The target belongs to the HPr family of phosphocarrier proteins. Its site is a patch of β-strands and an adjoining loop, rich in charged side chains, and the binder is an antibody Fv.

Target sequence: MGILNSKTNSNSDPEDPNSNKVVREFVVGNKLGLHARPAAMFVRIANRYNSEIWVEKDGEEINGKSIMGLMLLAAGCGSRLKVTAIGPDARDAVGDLQELISRKFDEE

Starting Fv: VH: DVQLQESGPSLVKPSQTLSLTCSVTGDSIIGRSWSWIRKFPGNRLEYMGFVSPFGRTNYNPSLKSRISITRDTSKNQYYLDLNSVTTEDTATYYCANRLGDYWGQGTLVTVSA VL: DIVLTQSPATLSVTPGNSVSLSCRASQSVDSYLHWYQQKSHESPRLLIKYASELMSGIPSRFSGSGSGTDFTLSINSVETEDFGMYFCQQDFDHPRTFGGGTKLEIK

Folding the sequences together gives this model.
Amino acid sequence: MGILNSKTNSNSDPEDPNSNKVVREFVVGNKLGLHARPAAMFVRIANRYNSEIWVEKDGEEINGKSIMGLMLLAAGCGSRLKVTAIGPDARDAVGDLQELISRKFDEE
Amino acid sequence: DVQLQESGPSLVKPSQTLSLTCSVTGDSIIGRSWSWIRKFPGNRLEYMGFVSPFGRTNYNPSLKSRISITRDTSKNQYYLDLNSVTTEDTATYYCANRLGDYWGQGTLVTVSA
Amino acid sequence: DIVLTQSPATLSVTPGNSVSLSCRASQSVDSYLHWYQQKSHESPRLLIKYASELMSGIPSRFSGSGSGTDFTLSINSVETEDFGMYFCQQDFDHPRTFGGGTKLEIK
């Protein structure tokens, strides 16, 4: 029986290859945090994708394709960010953003 | 120093629209996300939805197209409209900022013929 | 929807003793789990954000732990002002959801 249960992980399971929604937590690891250079790198990657990309810090969500929005988060080293991508290329978008963040925006 | 206060009717008839106002003092509503939460008889809490600083809304799917959350930044107020109410919508309604560190006092709304 | 299951539903305790309240999520919410206290005739009060971050003005006898699916709110040496309802709330994904609550009452 292949009945999908509406109570299961819809729109929030990052491992579901058929999901148009990916939600992933990241921690900012570079010493200077999400200043203009890392924000521009993030936006450049985000703008390659058709998916909506939303970034949340401390309960406030901004458009991940907006450099001004990202800078308003004032995310320092150690900040918890939740990235939500919605669209057909959401998994690829989050993958590239995860890779950028894991290498600390190529900074110390 | 941020204060929130709900206002609106305490009694609404079935099939009508429930309309509530949250008045915010001590901070501008422009820079924050603002929520509506309700508490049913029996202590069950439901997160109804929120509106973000850029006007994006997020609604609980259980409320489908019945809910609308809007803002008036010139009055520093935000609003709940809940259409086509039934007795199951009887609850205490709270406004709060999205993270939940500021809450209004709550207002009981009874839906009754 | 992410379901949060709180246990026990009611917890009776003598003031001065310590307690732990459980919240289990139906799927991982990472650290996006908040704890609220609600006393009779009051609005909810945020105690703990992001599983373990104690809010300013909340007594240090309160603490939170856990990540993923299993979370605990601990109260060391319960005081009479602590009795009331406790709710967990996940902030990981839409819709945001609350647990059913634990009533902390005097034994």

Numbering is sequential along each chain, and antibody residues are labelled heavy or light. At the start, the heavy chain faces target Trp54, Gly59, Glu60 and Glu61, the light chain covers target Lys21, Val23, Glu25, Arg80 and Lys82, and both reach target Glu56.

Each variant is built on the best design so far, called the reference, and compared with it. All structures and effects come from computed predictions, not measurements.

## Variant 1: heavy Ser33

The predicted outcome of heavy p.Ser33Glu is a loss of binding. This CDR-H1 serine hydrogen-bonds to target Glu60 through both backbone and side chain. The glutamate variant cannot be placed reliably, but a longer, negative side chain would plausibly crowd and repel target Glu60. Serine stays.

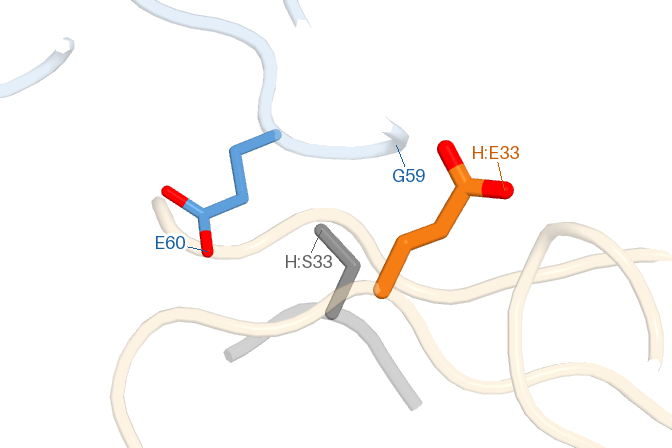
Heavy p.Ser33Glu, with the old side chain in gray, the new one in orange, and target Gly59 and Glu60 in blue. Dashes in these pictures mark polar contacts in a single prediction; a bond that most other predictions lack is treated as absent in the text.

## Variant 2: heavy Ser33

Heavy p.Ser33Gly is flagged for a predicted affinity gain. Glycine gives up the side-chain hydrogen bond to target Glu60 but keeps the backbone one, and heavy Pro53 now rests against that glutamate. Together with the previous result, this suggests that room matters more here than an extra polar contact. The variant becomes the reference.

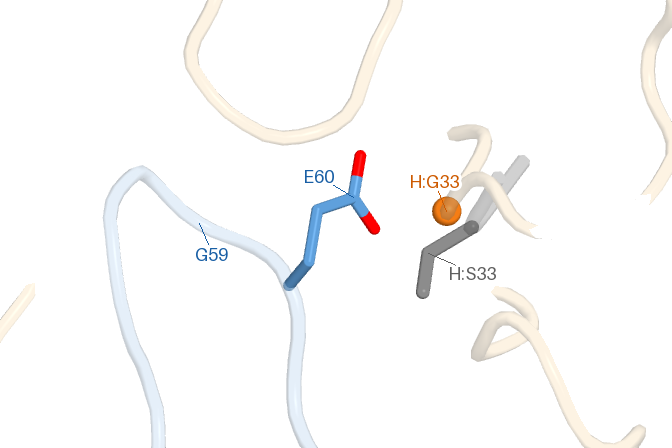
Heavy p.Ser33Gly beside target Gly59 and Glu60.

## Variant 3: heavy Gly31

With heavy p.Gly31Thr in place, modelled binding is much weaker than for the reference. This CDR-H1 glycine has no consistent contact with the target, and the variant's placement is uncertain, so contacts do not explain the loss. The loop may need a backbone shape that β-branched threonine resists. Glycine is retained.

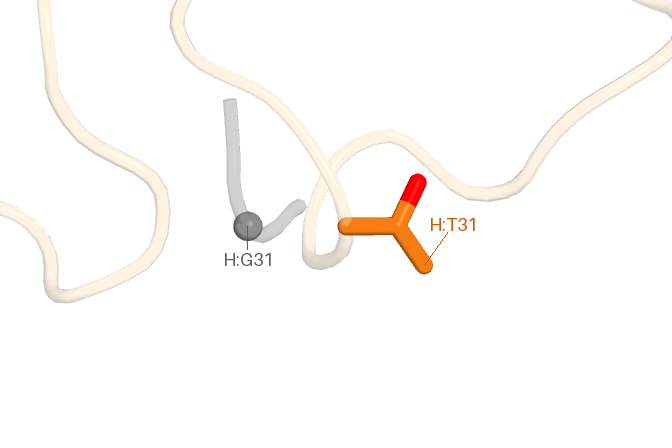
Heavy p.Gly31Thr, with no target residue near enough to draw.

## Variant 4: heavy Phe54

Heavy p.Phe54Met, compared with the reference, is predicted to reduce affinity. The CDR-H2 phenylalanine lies against target Ile62, whereas no dependable arrangement emerges for methionine. Although also hydrophobic, its slender, flexible chain may cover the isoleucine less well. The mutation is dropped.

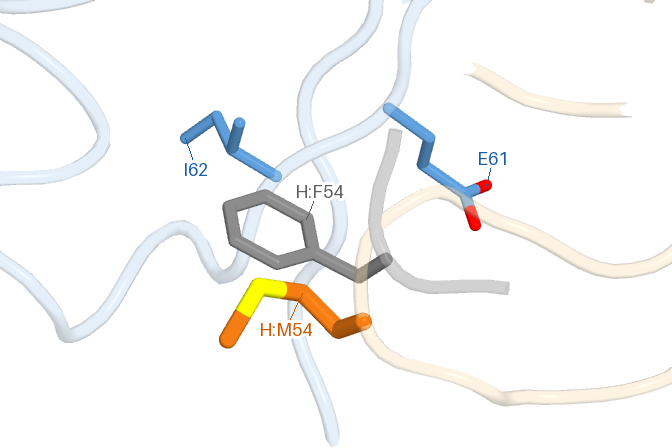
Heavy p.Phe54Met near target Glu61 and Ile62.

## Variant 5: light Phe92

In the prediction, light p.Phe92His appears highly unfavorable to binding. This CDR-L3 phenylalanine covers target Val23 while its backbone hydrogen-bonds to target Lys82. The histidine's contacts are unresolved, but a smaller, more polar ring is probably a poor partner for valine. Phenylalanine stays.

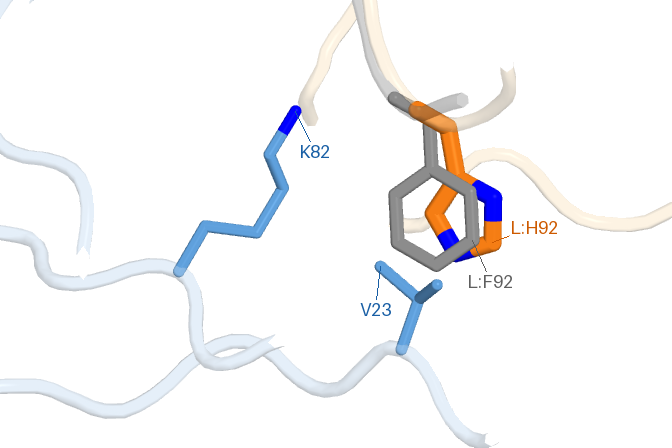
Light p.Phe92His, laid onto the earlier design's pose, with target Val23 and Lys82.

## Variant 6: light Arg96

Light p.Arg96Tyr is computed to bind more tightly than the reference. The CDR-L3 arginine forms a salt bridge with target Glu56 but also sits near the positive charge of target Lys82. Neutral tyrosine only grazes both. Relief of repulsion seems to outweigh the lost bridge, perhaps because heavy Arg98 already pairs with target Glu56. The mutation is carried forward.

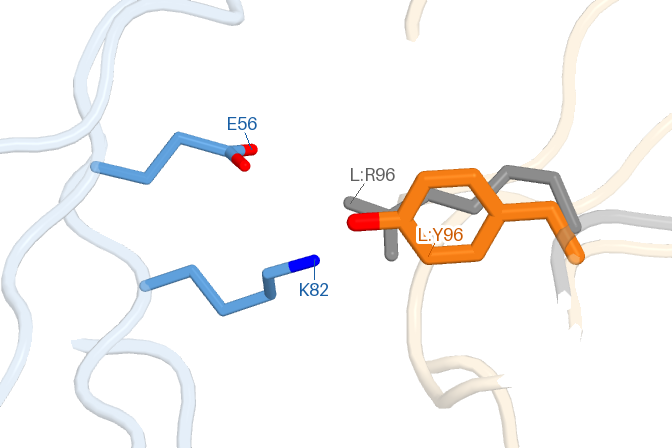
Light p.Arg96Tyr with target Glu56 and Lys82.

## Variant 7: light Asp91

The expected outcome of light p.Asp91Gln is a large loss of binding. This CDR-L3 aspartate hydrogen-bonds through its backbone to target Lys82 and lies near the like-charged target Glu56. Glutamine would remove that apparent repulsion, yet the variant has no well-defined binding position. The aspartate may help shape the loop or balance nearby positive charges, and it is kept.

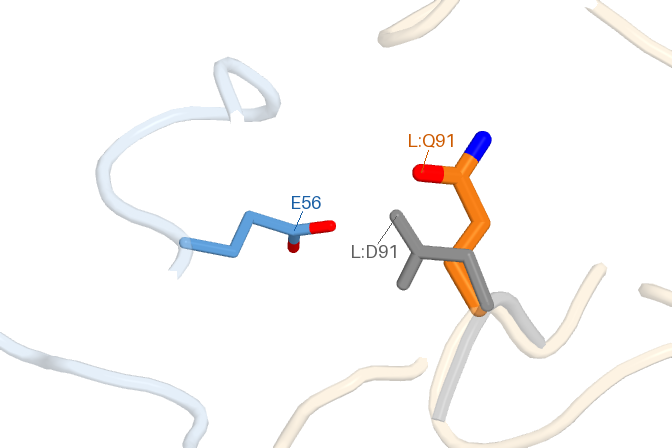
Light p.Asp91Gln, superimposed on the earlier design's pose, beside target Glu56.

## Variant 8: light Tyr32

Light p.Tyr32Gln is flagged for a large predicted affinity loss. The CDR-L1 tyrosine lies across target Glu25, Arg80 and Lys82 and hydrogen-bonds to that lysine's backbone. Glutamine cannot be positioned with confidence, and presumably lacks the broad, rigid face needed to span these long side chains. The reference stands.

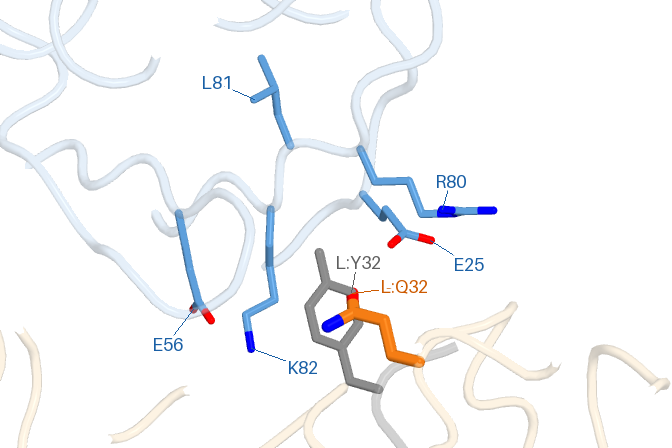
Light p.Tyr32Gln among target Glu25, Glu56, Arg80, Leu81 and Lys82.

## Variant 9: light Asp91

With light p.Asp91Val in place, computed binding is far weaker than for the reference. The complex is too uncertain to show whether the backbone bond to target Lys82 survives. A polar and a hydrophobic replacement both fare badly, suggesting that aspartate's charge or shape is worth its proximity to target Glu56. Aspartate again stays.

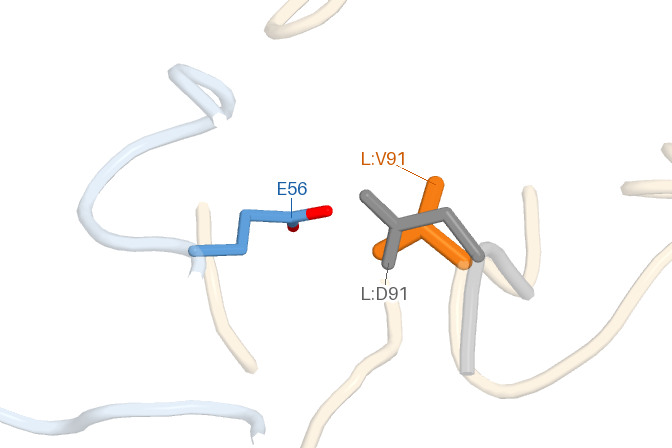
Light p.Asp91Val beside target Glu56.

## Variant 10: heavy Arg56

Heavy p.Arg56Tyr is predicted to reduce affinity sharply relative to the reference. This CDR-H2 arginine both leans on target Trp54 and forms a salt bridge with target Glu61. The variant yields no trustworthy geometry. Tyrosine could in principle lie against tryptophan but cannot supply the positive charge, a likely reason for the loss. Arginine is retained.

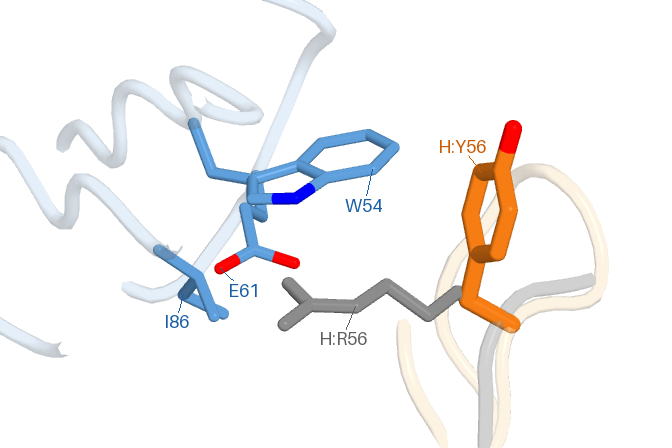
Heavy p.Arg56Tyr, laid onto the earlier design's pose, with target Trp54, Glu61 and Ile86.

## Variant 11: heavy Phe54

Placed in the reference, heavy p.Phe54Leu seems inconsequential for predicted binding. Leucine keeps the contact with target Ile62 and adds target Trp54, while heavy Leu99 meets target Gly59, all for no net benefit. An aromatic ring thus appears unnecessary, and branched leucine may fill the space better than methionine does. The reference keeps phenylalanine.

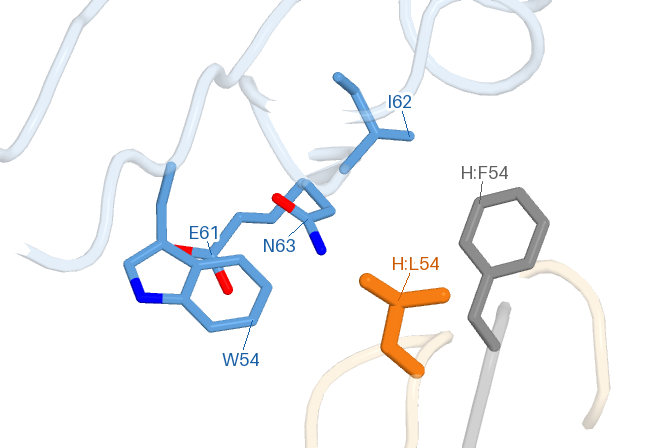
Heavy p.Phe54Leu with target Trp54, Glu61, Ile62 and Asn63.

## Variant 12: light His94

Light p.His94Asp is modelled as binding more tightly than the reference. The CDR-L3 histidine hardly reaches target Lys21, whereas aspartate forms a salt bridge with it. Light Tyr96 also gains a hydrogen bond to target Lys82. Turning a marginal contact into a charge pair probably explains the gain, and this variant becomes the reference.

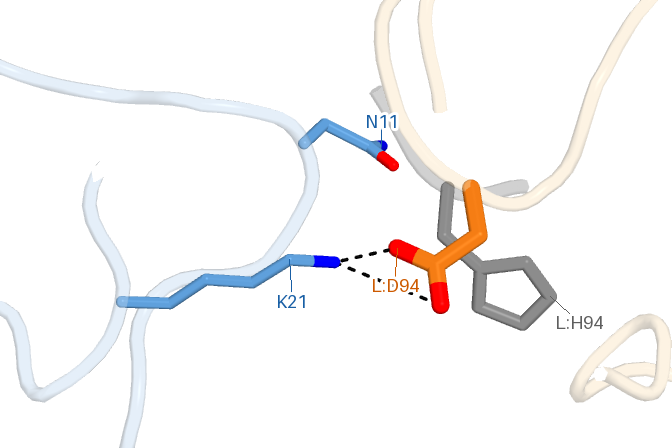
Light p.His94Asp near target Asn11 and Lys21.

## Variant 13: heavy Arg98 and light Asp30

The computed outcome of heavy p.Arg98Lys + light p.Asp30Ser is no real change in binding. In CDR-H3, lysine keeps the salt bridge with target Glu56, trades packing against target Gly59 for a hydrogen bond to its backbone, and avoids arginine's closeness to target Lys82. In CDR-L1, serine stays against target Glu25 and replaces a like-charge encounter with a hydrogen bond.

Elsewhere, light Tyr50 gains a hydrogen bond to the backbone of target Gly59, and heavy Pro53 loses contact with target Glu60. The mutations may each be neutral or may cancel, and the pair is not adopted.

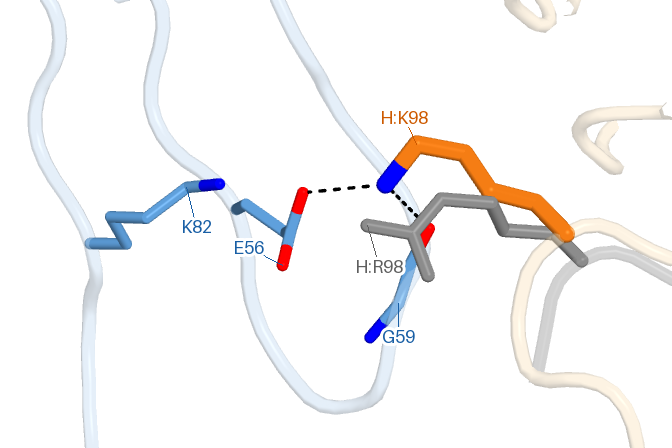
Heavy p.Arg98Lys with target Glu56, Gly59 and Lys82.

## Variant 14: heavy Pro53 and light Asp30

Heavy p.Pro53Arg + light p.Asp30Ser is flagged for a large predicted affinity gain. The CDR-H2 arginine rests against target Glu60, as proline does in the reference. No salt bridge appears, though positive charge may suit this acidic stretch. Light Ser30 again hydrogen-bonds to target Glu25 in place of a repelling aspartate. Light Ser31 adds a backbone hydrogen bond to that glutamate, while light Tyr96 loses its bond to target Lys82.

The serine also occurs in the preceding, neutral pair, and neither mutation is tested alone, so the credit cannot be divided. Both enter the reference.

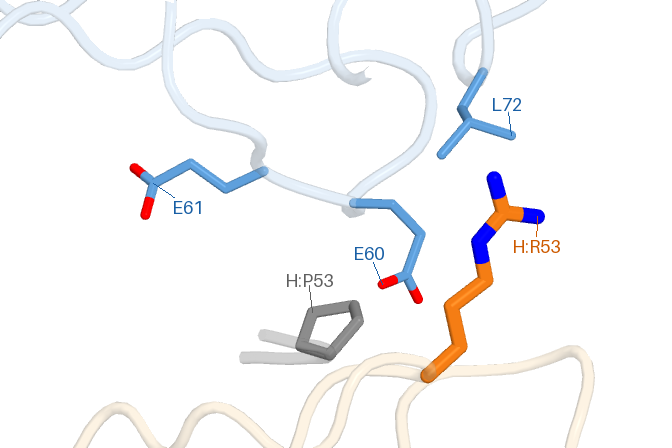
Heavy p.Pro53Arg with target Glu60, Glu61 and Leu72.

## Variant 15: heavy Leu99 and light Tyr50

With heavy p.Leu99His + light p.Tyr50Asn in place, binding is expected to be much weaker than for the reference. The CDR-H3 leucine contacts target Asp58, and the CDR-L2 tyrosine lies against target Arg80. Neither replacement can be located reliably. Both are more polar and may sacrifice packing, but either could be responsible. Neither is kept.

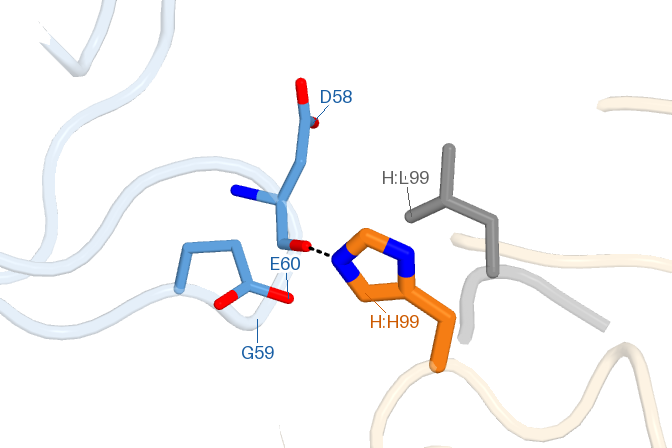
Heavy p.Leu99His near target Asp58, Gly59 and Glu60.

## The final design and the target's preferences

The best design is variant 14, which has a confidently modelled interface and is predicted to bind far better than the start. It carries heavy p.Ser33Gly + p.Pro53Arg and light p.Asp30Ser + p.His94Asp + p.Arg96Tyr.

Final Fv: VH: DVQLQESGPSLVKPSQTLSLTCSVTGDSIIGRGWSWIRKFPGNRLEYMGFVSRFGRTNYNPSLKSRISITRDTSKNQYYLDLNSVTTEDTATYYCANRLGDYWGQGTLVTVSA VL: DIVLTQSPATLSVTPGNSVSLSCRASQSVSSYLHWYQQKSHESPRLLIKYASELMSGIPSRFSGSGSGTDFTLSINSVETEDFGMYFCQQDFDDPYTFGGGTKLEIK

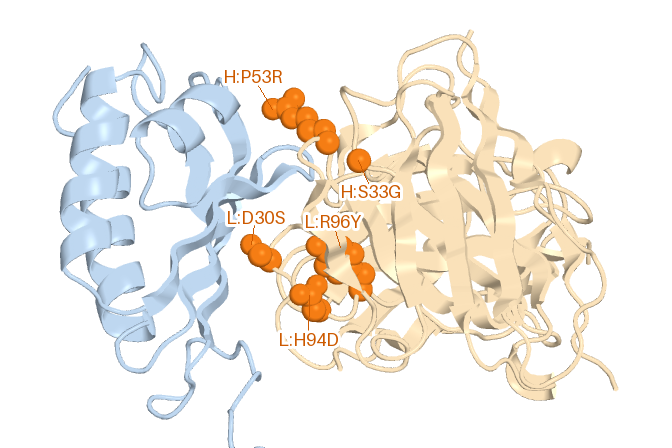
The final complex, with the target in pale blue, the binder in pale orange, and side chains that differ from the start as orange spheres.

In the light chain, the predictions favor aromatic packing: Tyr32 across target Glu25, Arg80 and Lys82, and Phe92 over target Val23. They also favor aspartate at light 91 and neutral tyrosine at light 96. Acidic residues at light 93 and 94 suit target Lys21, although only light Asp93 shows the salt bridge in the final model.

In the heavy chain, they favor glycine at 31 and 33, phenylalanine or leucine at 54 against target Ile62, and arginine at 56 for target Trp54 and Glu61. A positive residue at heavy 98 pairs with target Glu56. Heavy Arg53 with light Ser30, and heavy Leu99 with light Tyr50, are supported only as pairs.

The predictions disfavor an acid beside target Glu60, methionine at heavy 54, and polar replacements for the light chain's aromatic contacts. Removing a nearby like charge can help, as at light 96, but light Asp91 shows that each such case needs its own test.